The target is an ACT domain-containing protein from Eubacteriales, and the sequence used here may be a single domain of it.

Target sequence: MLVNQLAVFLENRKGRLKELAGVLAKEKIDILTLSIADTEDFGIVRFITTDNARASSILRDEGFTVTETELIGVEIGDVPGALAKVLKALADGDISIEYLYSYSRTGGNAIILFKVKEVGRALDVLSRADVRVLDKAL

Starting binder sequence: SRLRIFFNLAVEYLREEGFEEEDAEEIIEEFFRWLREKGLDVGSLSAEELLEYFKEFVEEYRNQ

The two are predicted to dock like this:
Amino acid sequence: MLVNQLAVFLENRKGRLKELAGVLAKEKIDILTLSIADTEDFGIVRFITTDNARASSILRDEGFTVTETELIGVEIGDVPGALAKVLKALADGDISIEYLYSYSRTGGNAIILFKVKEVGRALDVLSRADVRVLDKAL
Amino acid sequence: SRLRIFFNLAVEYLREEGFEEEDAEEIIEEFFRWLREKGLDVGSLSAEELLEYFKEFVEEYRNQ
Repeated sequence: MLVNQLAVFLENRKGRLKELAGVLAKEKIDILTLSIADTEDFGIVRFITTDNARASSILRDEGFTVTETELIGVEIGDVPGALAKVLKALADGDISIEYLYSYSRTGGNAIILFKVKEVGRALDVLSRADVRVLDKAL
Repeated sequence: SRLRIFFNLAVEYLREEGFEEEDAEEIIEEFFRWLREKGLDVGSLSAEELLEYFKEFVEEYRNQ
């Protein structure tokens, strides 16, 4: 299964990110992981919460512009080269990664989250390389 | 702010035009590059002016 991600456009990263985090904390929604991308003109915060449906609704009500994206999540061991193996498999399959970031679980394994345009092909490539794709929520 | 208003309008416009929501980040980022290539000062444009340019950009983007 794919991992649902929220993204929020930020015209002022410092102040708006604090406000976003505060809104979710007030509603007792945890941010599990996030990644910030800045452009010259604005920022984007990409994140996953314990309850994305509620988070999305609450943030929209507070005036944030929210979009949803489906990511591929893969589980890698806590060993050198584990990420490189995944990236090599995708490159060998001619899969372009738009962005990626990670989420560390208690217990050592990491989850790599990434966005691709050709999800079906990417999943086939990963399966052939024996990469463990997440089949449950984070 | 005018960018916050613009982002809301732009994402809504893309949805109405049938674009996938997950493509909005890329399309909006490309739009700001397109504005700079045209020599337009983003800081001087209202949300409404940005949206009008955005609609023009989206038509070009769709035809790529």

The site lies mainly on the target's strands, where Phe9, Phe42, Ile44, Thr65 and Thr67 offer packing surface among charged residues such as Arg46, Arg60, Glu68 and Lys115. The binder, a 64-residue minibinder, meets it with its first two helices. All structures and effects on binding are computed with a model, not measured. Each round modifies the running best, initially the starting design, and is compared with it.

Round 1 changes binder Glu21, in helix 2, to Leu, which is expected to reduce affinity. The glutamate forms a salt bridge with target Arg60, rests on Thr67 and hydrogen-bonds to the backbone of Glu68. Leucine only grazes these residues, and its inability to make polar bonds probably accounts for the loss. Glu21 stays.

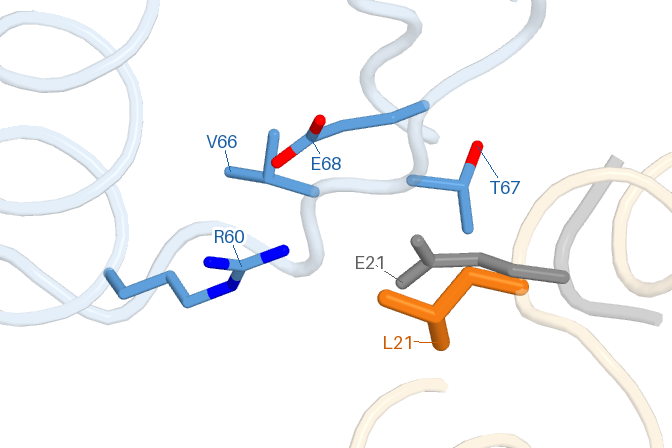
Binder Glu21 to Leu near target Arg60, Thr67 and Glu68, with the old side chain gray, the new one orange and target residues blue. In every panel, a dashed line is a polar contact in that particular model; the text goes by what most predictions agree on, which may be fewer bonds.

Round 2 takes binder Glu25, in helix 2, to Asp, with no appreciable predicted effect. The shorter acid still pairs with target Arg46 and lies against Phe9 and Ile44, and it also touches Ala7. Keeping the charge appears sufficient, and the running best is unchanged.

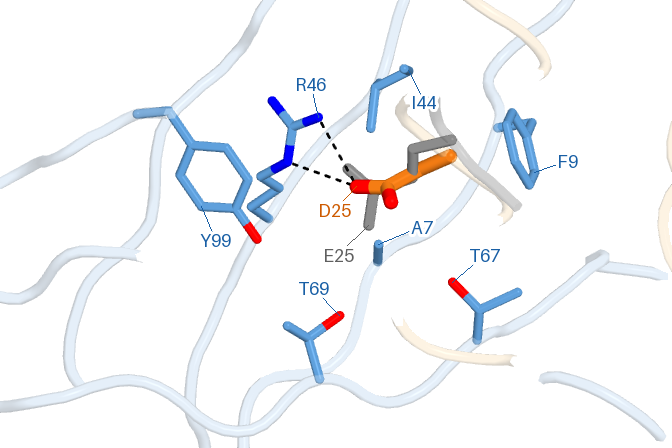
Binder Glu25 to Asp among target Ala7, Phe9, Ile44 and Arg46.

In round 3, binder Val42 to Ile is computed to be neutral. Either side chain at this loop position merely brushes target Asp41, so the extra carbon has little to act on. Valine is retained.

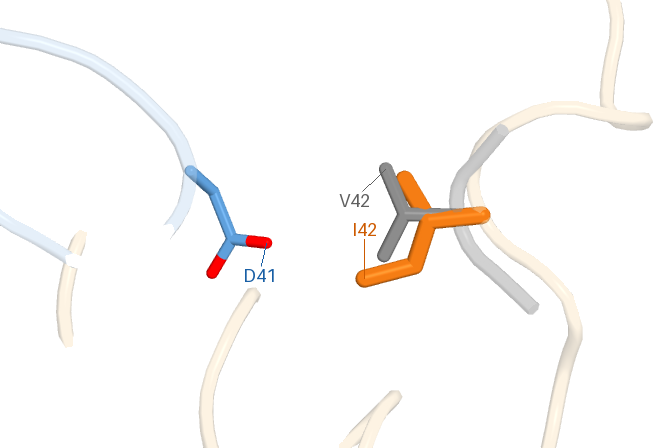
Binder Val42 to Ile beside target Asp41.

Round 4 substitutes binder Glu22 to Asp in helix 2, and expected affinity is about the same. Both acids lie against target Thr69 and form a salt bridge with Lys115, suggesting that length matters little here. The substitution is not adopted.

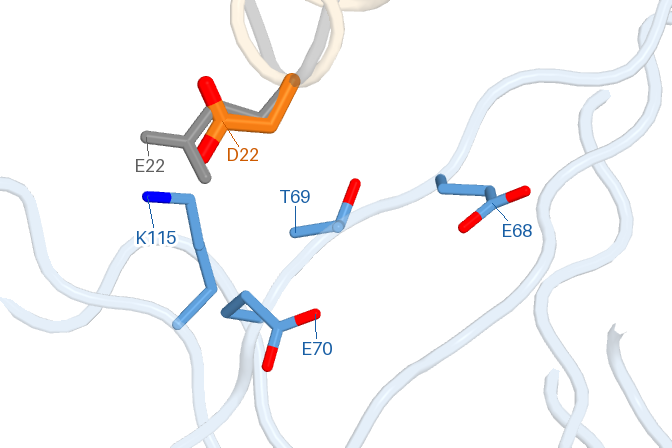
Binder Glu22 to Asp near target Thr69 and Lys115.

Round 5 combines binder Val11 to Asp, Glu29 to Asp and Arg36 to Ser. The predicted effect is strongly negative, and the variant cannot be placed on the target with confidence. Beforehand, Val11 in helix 1 sits on target Thr65 and Thr67, while in helix 2 Glu29 touches target Thr39 and Arg36 pairs with target Asp41. A charge at a packed position or the loss of a salt bridge could each be costly, but their shares cannot be separated. All three are dropped.

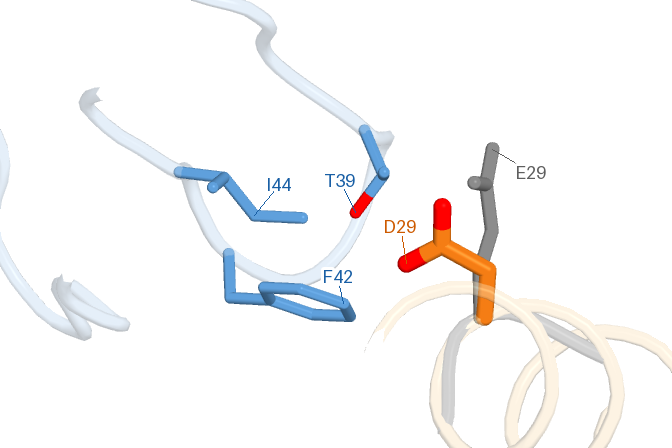
Binder Glu29 to Asp near target Thr39, Phe42 and Ile44, with the variant laid onto the earlier design's pose.

In round 6, binder Glu21 to Lys is computed to be unfavorable. Lysine forms a salt bridge with target Glu68 but gives up the pairing with Arg60 and the hydrogen bond to the Glu68 backbone. Binder Val11 also loses contact with target Thr67, as it does with Leu21. The new ion pair apparently fails to compensate, and Glu21 remains.

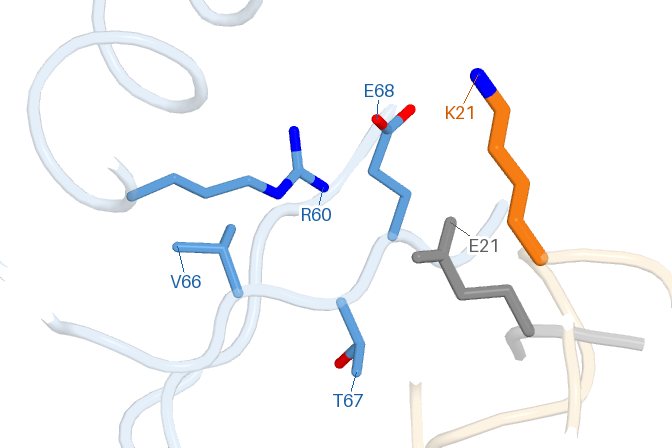
Binder Glu21 to Lys near target Arg60, Thr67 and Glu68.

Round 7 changes binder Asp23 to Glu and leaves predicted affinity essentially level. Neither acid at this helix 2 position makes a lasting contact with the target, and the running best stands.

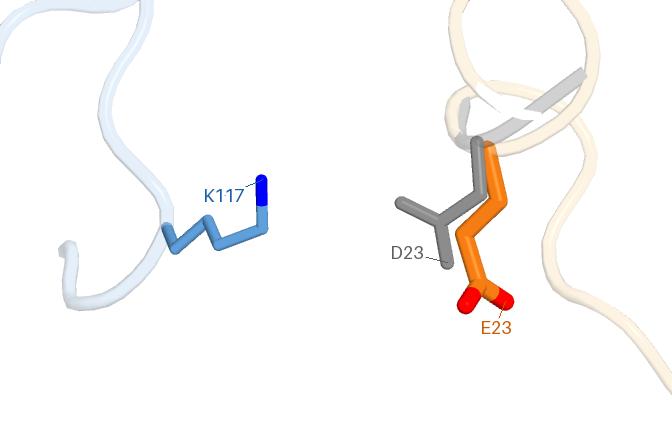
Binder Asp23 to Glu, with target Lys117.

Round 8, binder Phe7 to Tyr in helix 1, is expected to reduce affinity sharply, and no reliable bound arrangement emerges. The phenylalanine nestles among target Phe9, Glu11, Phe42 and Thr65. Tyrosine adds only a hydroxyl, so this largely nonpolar spot may lack room or a partner for it. Phe7 is kept.

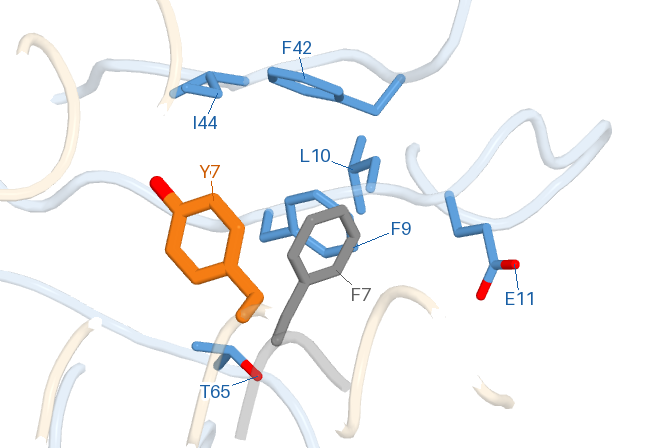
Binder Phe7 to Tyr among target Phe9, Glu11, Phe42 and Thr65.

For round 9, binder Glu29 to Leu, the predicted effect is positive. Where glutamate touches only target Thr39, leucine settles against Phe42 and Ile44. A hydrocarbon side chain plausibly suits this hydrophobic patch better than a carboxylate, which is costly to strip of water. Nearby, binder Glu25 gains a hydrogen bond to target Thr69. The Leu29 variant becomes the running best.

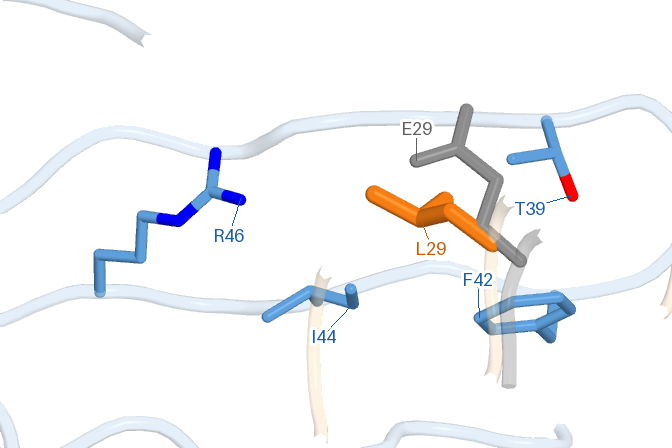
Binder Glu29 to Leu beside target Thr39, Phe42 and Ile44.

In round 10, binder Val11 to Gln is computed to be highly unfavorable. Valine spans target Thr65 and Thr67, whereas glutamine keeps Thr65, leaves Thr67 and hydrogen-bonds to the backbone of Val66. Binder Glu25 also loses its bond to target Thr69. The position seems to need a compact nonpolar group, a reading consistent with round 5. Val11 stays.

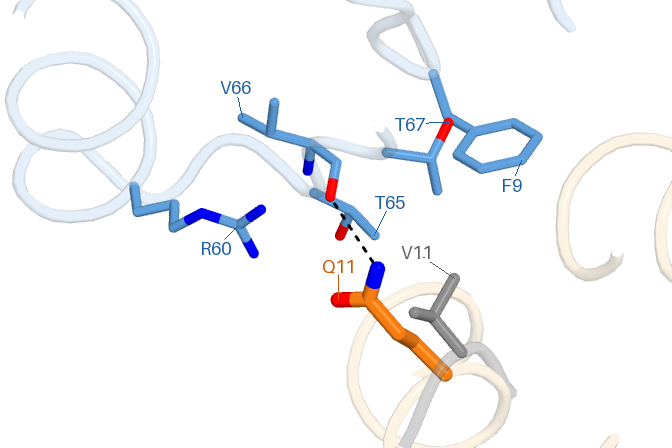
Binder Val11 to Gln near target Thr65, Val66 and Thr67.

Round 11 substitutes binder Glu21 to Gln, with little change in expected affinity. The amide loses the salt bridge to target Arg60 and the contact with Thr67, yet preserves the hydrogen bond to the Glu68 backbone. Since leucine and lysine both lack that bond, it probably matters more than the charge. The running best keeps its glutamate.

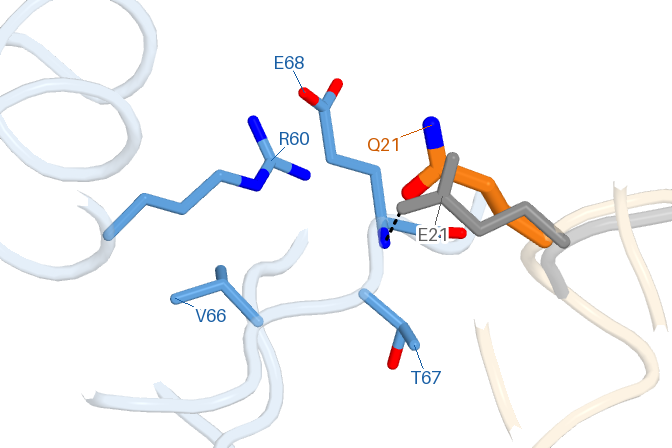
Binder Glu21 to Gln near target Arg60, Thr67 and Glu68.

In round 12, binder Tyr61 to His has a negligible predicted effect. The position lies in helix 3, where neither ring engages the target consistently, and the substitution is set aside.

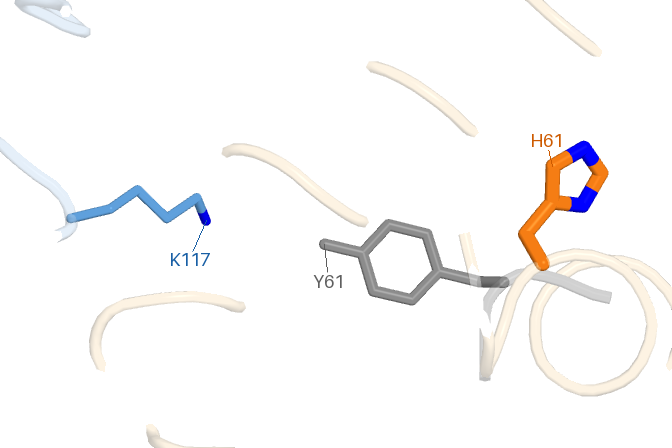
Binder Tyr61 to His, with target Lys117.

Round 13 makes three substitutions in binder helix 2: Glu21 to Asp, Glu22 to Gly and Phe32 to His. Together they are expected to enhance affinity. Asp21 no longer pairs with target Arg60, but lies against Thr67 and Glu68 and keeps the backbone hydrogen bond. Gly22 all but gives up the glutamate's contact with target Thr69. His32 preserves the phenylalanine's packing against target Asp41 and Phe42, reaches Thr39 and hydrogen-bonds to Asp41, as suits a polar ring beside an acidic loop. In helix 1, binder Asn8 and Arg15 gain hydrogen bonds to target Thr65 and the Val66 backbone, respectively. No single substitution can be credited, and all three enter the running best.

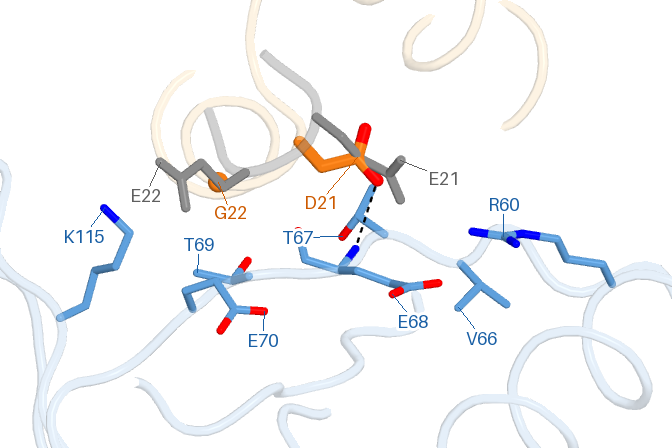
Binder Glu21 to Asp and Glu22 to Gly near target Arg60, Thr67, Glu68 and Thr69.

Round 14 changes binder Ser44 to Asn and is computed to make no real difference. Both small polar residues sit in a loop without persistent target contact, and serine stays.

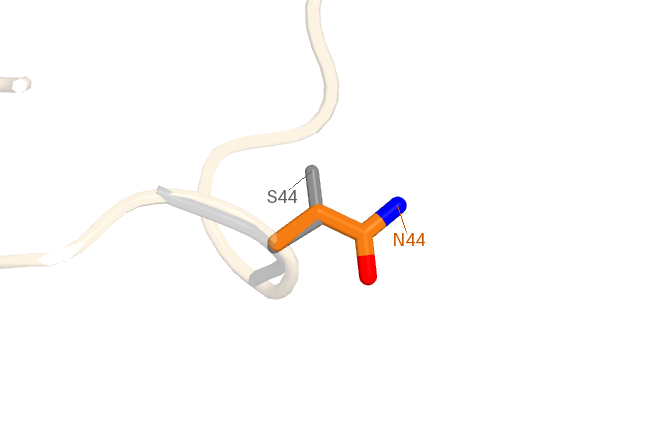
Binder Ser44 to Asn, with no target residue close enough to be drawn.

In round 15, binder Glu20 to Pro is computed to be favorable. Neither residue holds a contact with the target, so direct contacts do not explain the gain. Proline may stiffen the loop leading into helix 2, where binder Glu25 now packs against and hydrogen-bonds to target Tyr99. Pro20 is carried into the running best.

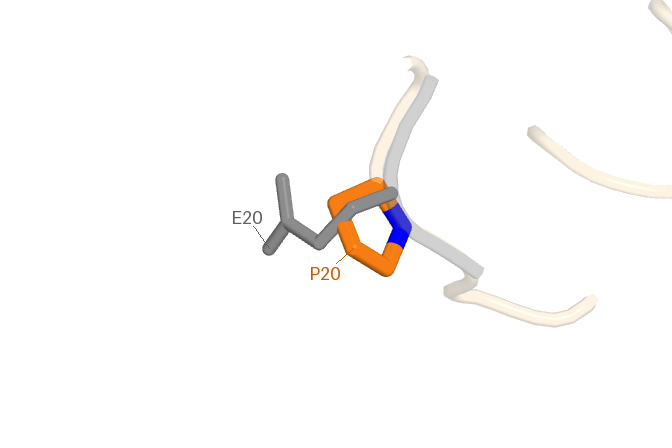
Binder Glu20 to Pro, with no target residue near enough to be shown.

Round 16 takes binder Phe7 to Val, and the predicted effect is markedly negative. Valine still touches target Phe9 and Thr65 but no longer reaches Phe42, and neighboring binder Asn8 loses its hydrogen bonding to target Thr65. Taken with the tyrosine result, this suggests a spot that needs filling by a large, wholly nonpolar side chain. Phe7 remains.

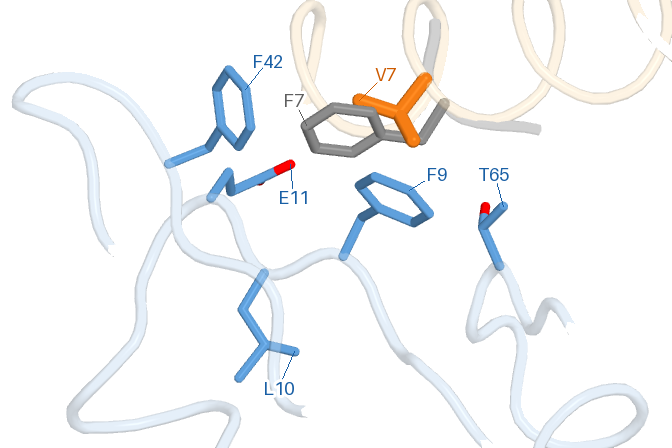
Binder Phe7 to Val among target Phe9, Phe42 and Thr65.

Round 17, binder Glu25 to Tyr, is expected to reduce affinity greatly. By now the glutamate forms a salt bridge with target Arg46, hydrogen-bonds to Thr69 and Tyr99, and lies against Ala7 and Ile44. Tyrosine instead packs against target Phe9, Ala37, Phe42 and Ile44, abandoning those polar partners. Given that aspartate is tolerated in round 2, the carboxylate is probably what counts, and Glu25 is retained.

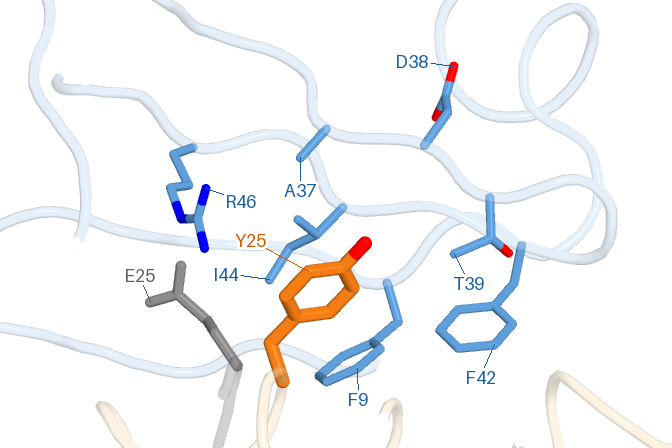
Binder Glu25 to Tyr near target Phe9, Ala37, Phe42, Ile44 and Arg46.

The best design overall is that of round 15, which differs from the start by Pro20, Asp21, Gly22, Leu29 and His32. Its interface is modelled with confidence, and it is expected to bind much more strongly than the starting design.

Final binder sequence: SRLRIFFNLAVEYLREEGFPDGDAEEIILEFHRWLREKGLDVGSLSAEELLEYFKEFVEEYRNQ

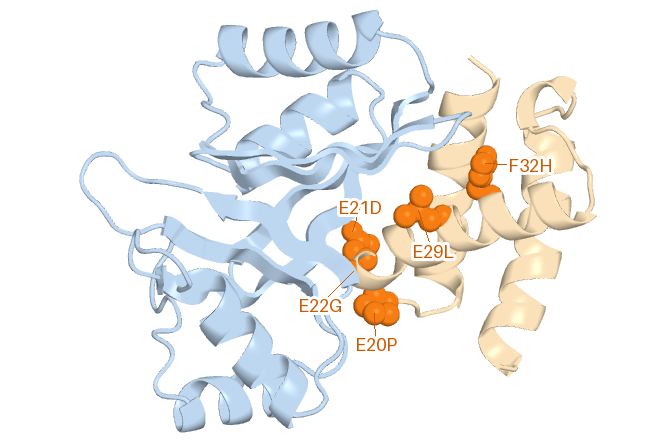
The whole final complex, with the target pale blue, the binder pale orange and side chains that differ from the start as orange spheres.

The predictions favor a binder that covers the target's hydrophobic strand surface with closely fitted nonpolar groups. These are phenylalanine at binder position 7 against target Phe9, Phe42 and Thr65, valine at 11 across target Thr65 and Thr67, and leucine at 29 on target Phe42 and Ile44. They also favor an acid at binder position 25 facing target Arg46, and a polar side chain at 21 that can hydrogen-bond to the backbone of target Glu68. Proline at binder position 20 appears to help indirectly, while Asp21, Gly22 and His32 are supported only as a set.

The predictions argue against shrinking or hydroxylating binder Phe7, making position 11 polar, placing leucine or lysine at 21, and trading the acid at 25 for a bulky aromatic ring. The mild substitutions tried at binder positions 23, 42, 44 and 61, which make little or no contact with the target, leave expected affinity about where it is.